The target is an MGMT family protein from the PVC group of bacteria. Its binding site spans helices and loops, with small hydrophobic patches among many positively charged side chains.

Target sequence: MLSGTVSHKPTAFQARVYAAVRLIPRGRVTTYKLVAQYLGCRSWRAVGQALKHNPYAFTRLAAVRRQGLVPVPCHRVIATDGTLGGFEGRRGGAALKRKRALLAAEGVRFQQGRLVDPAGLYSFTV

The starting design is a 72-residue minibinder: MEKIDLTEEEKAVIREVLSGETSEELFARIYLAQERAVEDPRLAQALEQMDEALASGISVEEFKRRAEEYLQ

Computed backbone of the complex, before any changes:
Amino acid sequence: MLSGTVSHKPTAFQARVYAAVRLIPRGRVTTYKLVAQYLGCRSWRAVGQALKHNPYAFTRLAAVRRQGLVPVPCHRVIATDGTLGGFEGRRGGAALKRKRALLAAEGVRFQQGRLVDPAGLYSFTV
Amino acid sequence: MEKIDLTEEEKAVIREVLSGETSEELFARIYLAQERAVEDPRLAQALEQMDEALASGISVEEFKRRAEEYLQ
Repeated sequence: MLSGTVSHKPTAFQARVYAAVRLIPRGRVTTYKLVAQYLGCRSWRAVGQALKHNPYAFTRLAAVRRQGLVPVPCHRVIATDGTLGGFEGRRGGAALKRKRALLAAEGVRFQQGRLVDPAGLYSFTV
Repeated sequence: MEKIDLTEEEKAVIREVLSGETSEELFARIYLAQERAVEDPRLAQALEQMDEALASGISVEEFKRRAEEYLQ
């Protein structure tokens, strides 16, 4: 039994965030604000912190699926203003290139740092 | 990068990834290749190492030089 690591034992709040984010379909994105609203949470920052620690990211898709786990598409969550925001706790350089690349592979495009197609924005049950 | 002995078929996937020219293209190619590696733990491990190396911020040139180890 592994102890001392939380990569496979999310907190109750983290689990709620991950479940909400799994609802975002490939080719769409949502915002930290919309995730927080869906969960009844007032803190967009708390959503971002949960996603910063996501051990089920699509950057590790094959490993996650081989372990029988469901990947969590944290790359599909962007800032409310339509910019990429952060990725895995970082806001620039290689991390944002990585996030943009994952989204581009799913058909989501940014121009001048902002989401091009507003129809790509996913609203949960509204 | 840890040494991983890949088959010729697995090396072909690595070569396809390395045909990318920009870091964004390389990340996208690594990501798409992971879909082909779900049933291939050696290839999946190599792709994860490559993704982490590129995410560390090294240049594309340095990244490709390191990735040549998989093709030996």

All structures and outcomes here are computed predictions, untested by experiment. Each candidate mutates the parent sequence, the best binder so far, and replaces it only by improving on it.

Problem: Binder E24 lies against target K97 and forms a salt bridge with R100, while binder P41 touches target R66. Is binding gained or reduced with E24W+P41A?

Solution: Neither; predicted binding is about the same, so the parent sequence stays. The binder sits differently, with W24 against target T59, R98 and L102, and A41 making no lasting contact. New packing may offset the lost salt bridge.

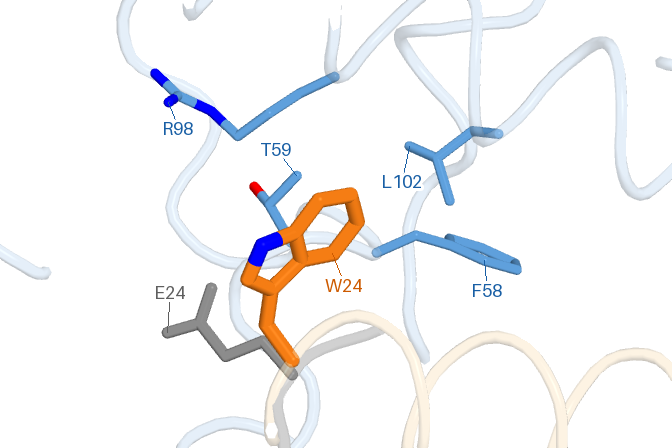
E24W, with the old side chain gray, the new one orange, and target F58, T59, R98 and L102 blue. The close-ups each come from a single predicted structure, whose polar contacts are dashed; the discussion ignores those that don't recur across predictions.

Problem: Binder Y31 nestles among target F58, L102, A105 and E106, hydrogen bonding to the last. Binder E35 and E48 pair with target R26 and R60, respectively. Would Y31L+E35Q+E48L lose grip?

Solution: Yes, its predicted grip loosens greatly, and no reliable bound arrangement emerges. An aromatic ring and two negative charges disappear together, so the blame cannot be divided.

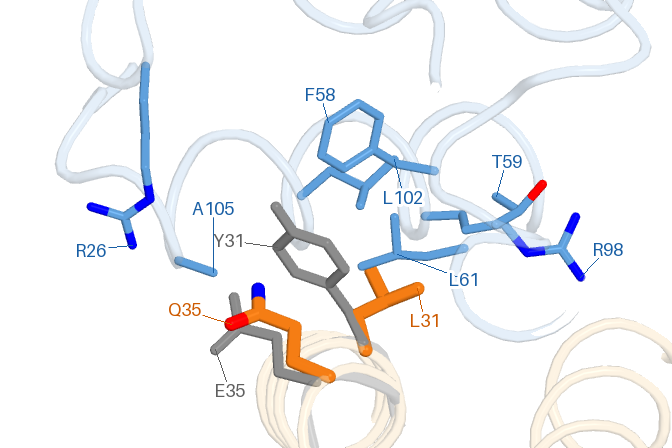
Y31L and E35Q near target R26, F58, L102 and A105.

Problem: Binder F27 rests on target K97 and R98, and binder D51 forms a salt bridge with that same arginine. Is F27Q+D51T worth making?

Solution: Probably not; binding is predicted to fall sharply, and the binder's placement becomes uncertain. Arginine offers both a hydrocarbon stem to cover and a charge to balance, and this candidate may give up both.

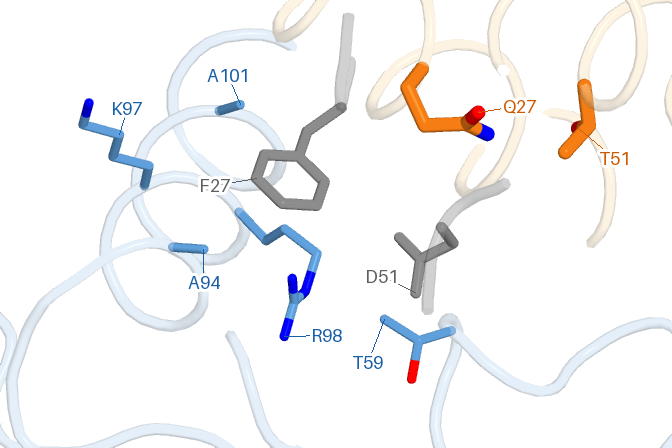
F27Q and D51T near target K97 and R98.

Problem: Binder Y31 fills the patch around target F58, L102 and A105. What is Y31S alone likely to do to binding?

Solution: Likely diminish it severely, as the prediction finds no convincing complex. Serine keeps a hydroxyl but is presumably too short to cover the patch or reach a polar partner.

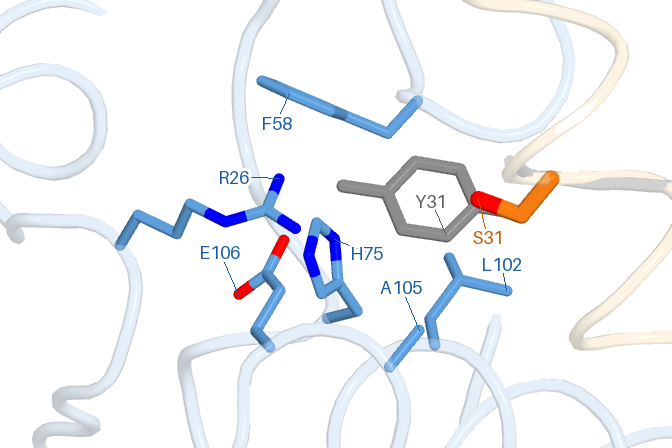
Y31S with target F58, L102, A105 and E106.

Problem: Binder S23 grazes target K97, while binder E35 and E48 pair with target R26 and R60. What would you expect from S23R+E35S+E48N?

Solution: Expect much weaker binding, with no dependable docking. Removing two acids and adding an arginine makes the binder more positive, which probably suits this basic surface poorly.

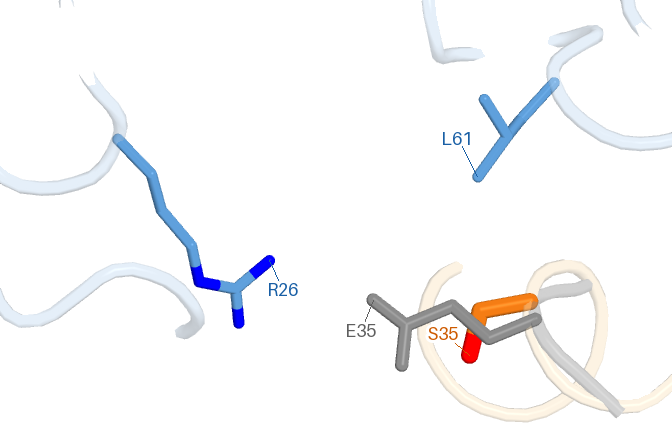
E35S beside target R26 and L61.

Problem: The ring of binder F27 lies along target K97 and R98. Is binding gained or reduced with F27W?

Solution: Greatly reduced, according to the prediction, which cannot place the binder with confidence. Tryptophan is also aromatic, but its larger double ring may not fit where phenylalanine does.

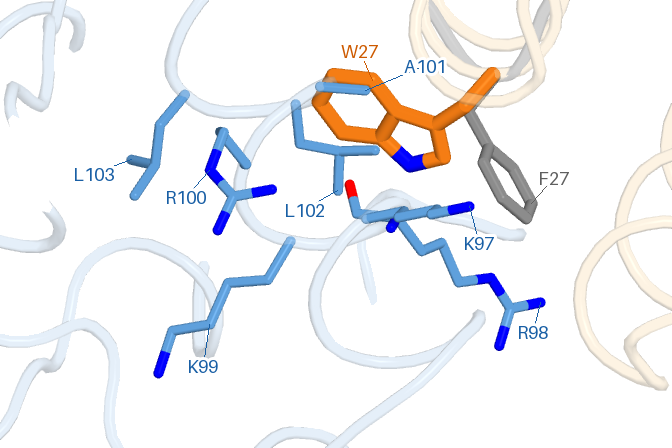
F27W against the target stretch from K97 to L103.

Problem: Binder V38 touches target R65, and binder E52 has no stable partner on the target. If V38I+E52W were made, would it lose grip?

Solution: No, its grip is predicted to tighten, and both mutations enter the parent sequence. I38 reaches target A62 as well as R65, while W52 makes no steady contact. Extra packing from the longer isoleucine is a plausible reason, though neither mutation is tested alone.

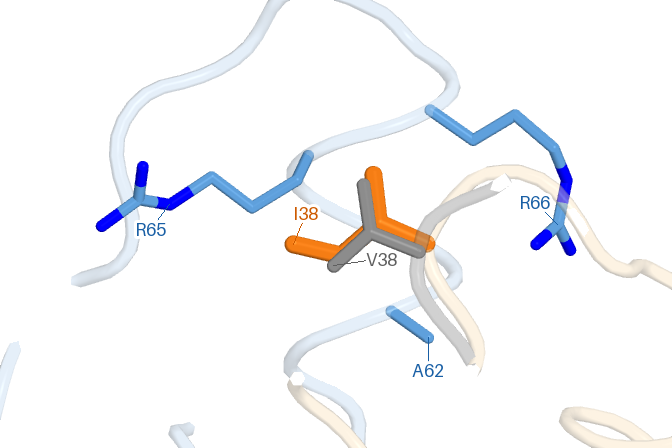
V38I near target A62, R65 and R66.

Problem: Binder E24 leans on target K97 and R100, forming a salt bridge with the latter. Is E24K worth making?

Solution: Probably not; a steep fall in binding is predicted, with no settled position for the binder. Reversing the charge likely turns attraction to these two basic residues into repulsion.

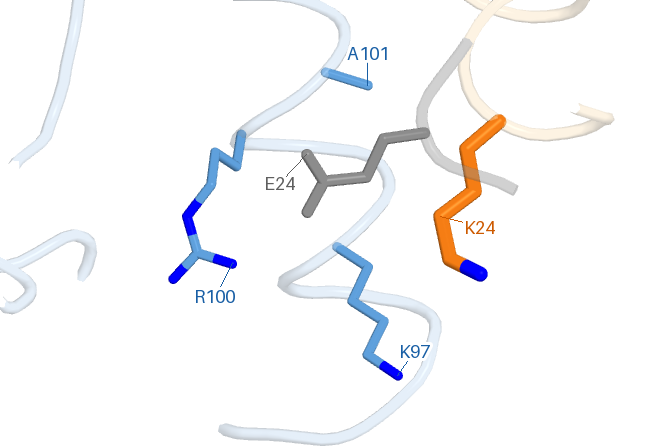
E24K facing target K97, R100 and A101.

Problem: Binder A37 only brushes target A62 and R66, and binder A55 sits against target R98. What is A37V+A55G likely to do?

Solution: Likely diminish binding a great deal; the modelled complex is unreliable. Glycine removes a contacting methyl group, and both new residues favor helices less than alanine does, so either could be responsible.

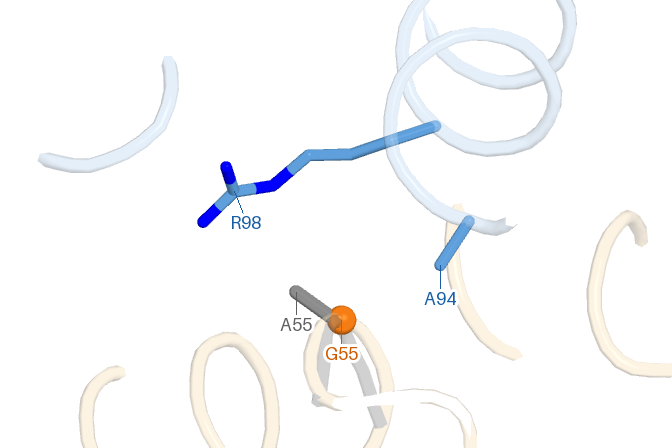
A55G beside target A94 and R98.

Problem: Binder F27 covers target K97 and R98, binder Y31 occupies the patch around target L102, and binder A44 skims target A62 and R66. What would you expect from F27Y+Y31A+A44R?

Solution: Expect far weaker binding, without a clear bound arrangement. Losing the ring at position 31 may be enough, as Y31S suggests, and the added arginine could also repel the site.

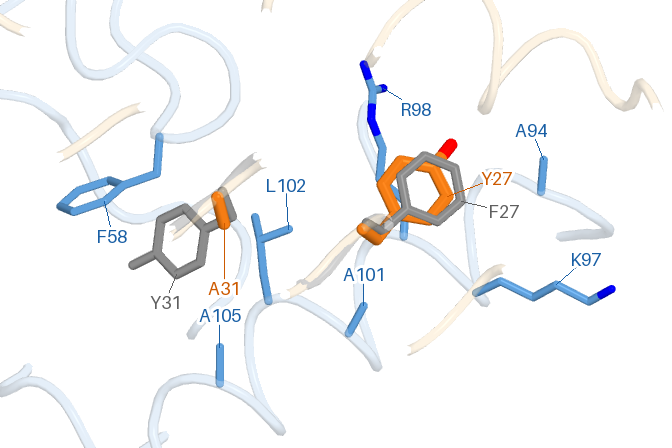
Y31A and F27Y near target F58, K97, R98 and L102.

Problem: Binder S23 lightly touches target K97, binder I38 meets target A62 and R65, and binder Q49 has no persistent contact. Is binding gained or reduced with S23E+I38P+Q49E?

Solution: Reduced by a wide margin in the prediction, which yields no trustworthy placement. Proline is the natural suspect because it disrupts helical hydrogen bonding, but its effect is not isolated.

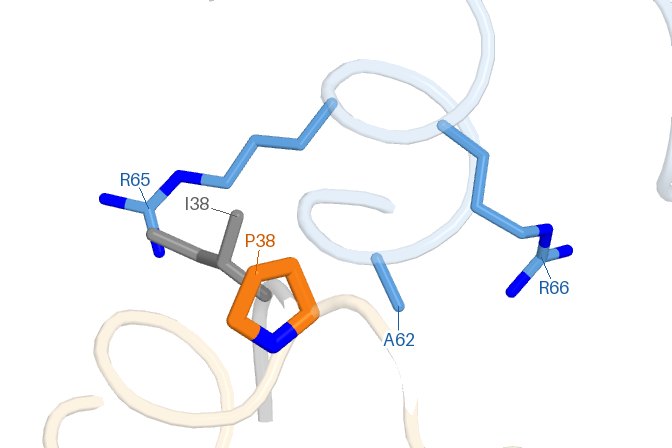
I38P with target A62, R65 and R66.

Problem: Binder E24 and E48 form salt bridges with target R100 and R60. Would E24T+E48L lose grip?

Solution: Yes, its modelled grip loosens drastically, leaving the docking uncertain. Neither replacement can balance an arginine's charge, and threonine offers little of the packing that may compensate in E24W.

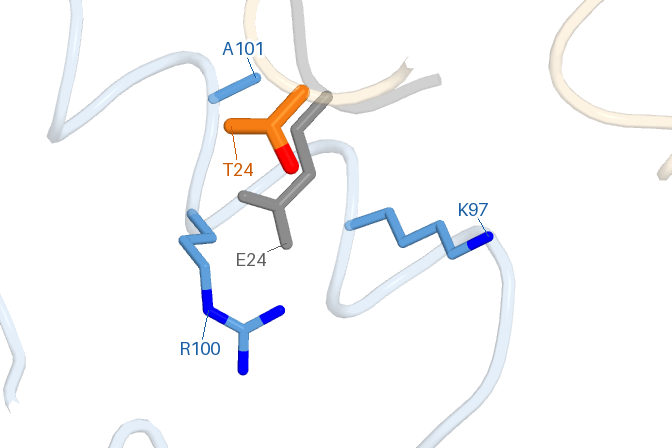
E24T near target K97, R100 and A101.

Problem: Binder F27 rests against target K97 and R98. Is F27Y worth making by itself?

Solution: Probably not; binding is predicted to fall. Y27 keeps target R98 but loses K97, and binder E24 no longer packs against target R100. The added hydroxyl seems to disturb a close fit, consistent with the result for tryptophan.

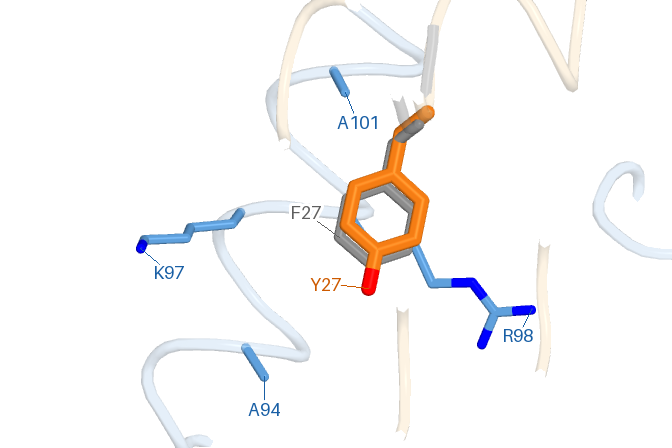
F27Y among target A94, K97, R98 and A101.

Problem: The small binder residue A55 contacts only target R98. What is A55Y likely to do to binding?

Solution: Likely enhance it, and the predicted gain brings Y55 into the parent sequence. Tyrosine keeps target R98 and extends to A94 and A95. These small alanines probably leave room for a ring to lie against the helix and bury more surface.

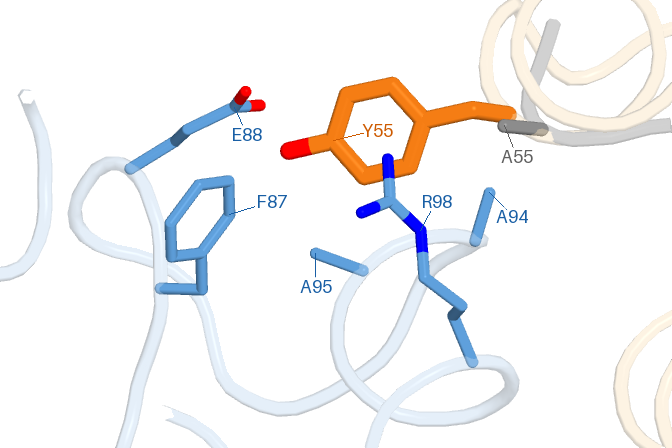
A55Y near target A94, A95 and R98.

Problem: Binder Q34 hydrogen bonds to the backbone of target T59 and A62 and touches L61. Binder E35 pairs with target R26, and binder Y55 covers target A94, A95 and R98. What would you expect from Q34M+E35K+Y55F?

Solution: Expect much weaker binding; no credible complex is found. A lysine facing target R26 is a likely cause, although the polar groups lost at binder positions 34 and 55 may contribute.

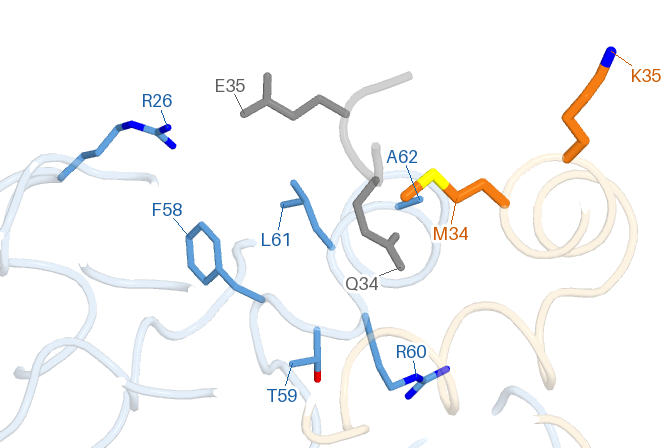
Q34M and E35K with target R26, T59, L61 and A62.

Problem: Binder E48 and D51 balance the charges of target R60 and R98. Is binding gained or reduced with E48D+D51Y?

Solution: Predicted binding is heavily reduced, and the binder's position is unresolved. Aspartate keeps its charge but has less reach, while tyrosine trades charge for bulk, so both salt bridges may suffer.

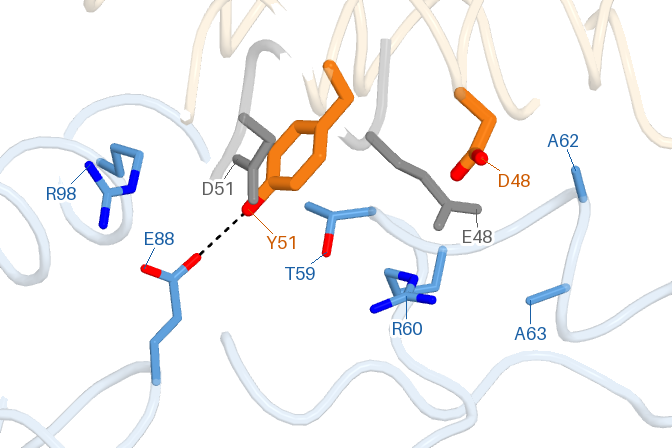
D51Y and E48D near target R60, A62 and R98.

Problem: Binder I38 lies against target A62 and R65. If I38D were made, would it lose grip?

Solution: Yes, its computed grip loosens greatly, with no well-defined docking. An acid near arginine looks attractive, but at this stage the position appears to need nonpolar packing, and aspartate also supports helices poorly.

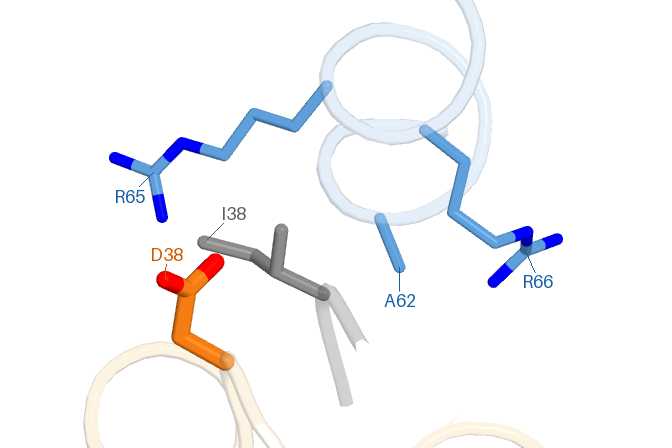
I38D beside target A62, R65 and R66.

Problem: Binder Q34 touches target L61 and hydrogen bonds to the target backbone at T59 and A62. Is Q34I worth making?

Solution: Probably not; weaker binding is predicted. I34 touches only target A62. Binder Y31 gives up target F58, A105 and its bond to E106 for contact with T59 and a hydrogen bond to R98, while binder S23 gains one to target K97. Isoleucine's side chain cannot hydrogen bond, and the new contacts apparently fail to repay the losses.

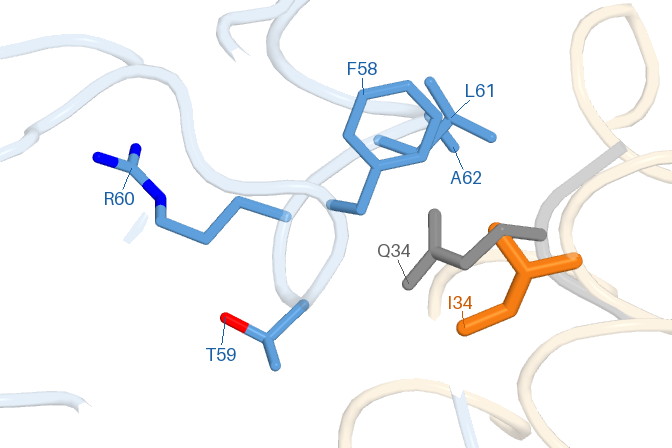
Q34I along the target stretch from F58 to A62.

Problem: Binder S23 scarcely reaches target K97, binder A28 touches target A101, and binder Q34 bonds to the target backbone on either side of L61. What is S23Q+A28Y+Q34N likely to do?

Solution: Likely enhance binding, by prediction, and this candidate becomes the parent sequence. The binder shifts: Q23 hydrogen bonds to target K97, Y28 covers target A104 and A105, and N34 just grazes target L61. Binder Y31 loses target F58, A105 and the E106 bond, but now lies against A101 and R98, hydrogen bonding to the arginine. The longer side chains at 23 and 28 may outweigh the lost backbone bonds, though no single mutation can take the credit.

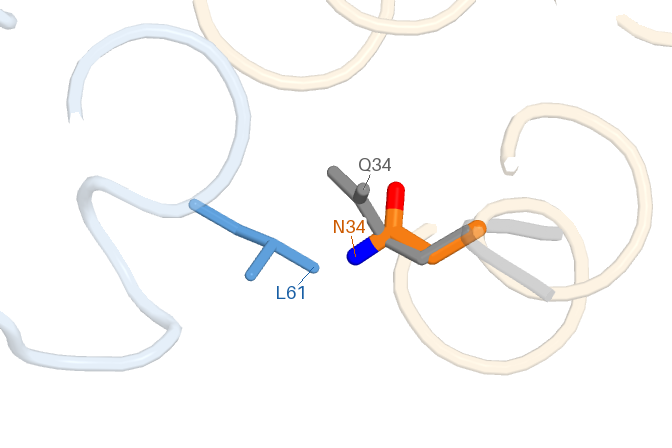
Q34N next to target L61.

The best design carries S23Q+A28Y+Q34N+V38I+E52W+A55Y. It has a confidently modelled interface and is predicted to bind far better than the start.

Final sequence: MEKIDLTEEEKAVIREVLSGETQEELFYRIYLANERAIEDPRLAQALEQMDWALYSGISVEEFKRRAEEYLQ

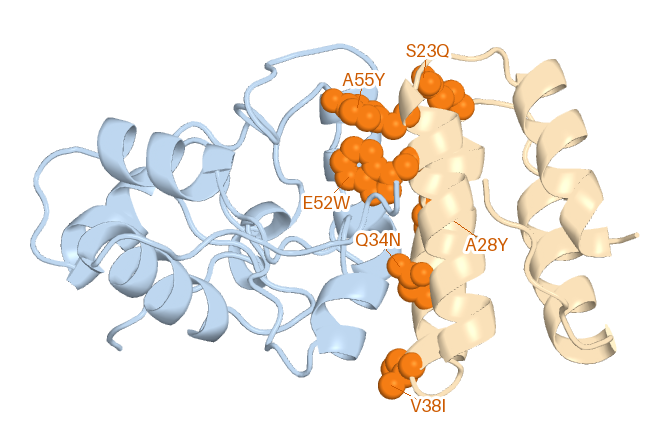
The whole final complex, with the target pale blue, the binder pale orange and side chains that differ from the start as orange spheres.

The predictions favor a binder whose second and third helices present aromatic rings bordered by acids. Binder E24, E35 and D51 pair with target R100, R26 and R98, respectively. Binder E48, initially paired with target R60, ends up resting on it and hydrogen bonding to the target backbone from L61 to A63. Among these acids only E24 is mutated alone, so the case for the others is less direct.

For packing, the predictions favor phenylalanine at binder position 27 and tyrosine at 31, with further tyrosines at 55 and, less certainly, 28 covering the target's alanines. Binder Q23 supplies a hydrogen bond to target K97. In the final complex, binder W52 also touches target T59, R60 and R98 and bonds to the T59 backbone, while binder positions 34 and 38 no longer make substantial contact.

The mutations to avoid, on these predictions, put positive charge opposite the target's arginines, remove several acids together, enlarge F27 or shrink Y31. Isoleucine at 34 and aspartate at 38 are also disfavored, as are the candidates that place proline or glycine in the contacting helices.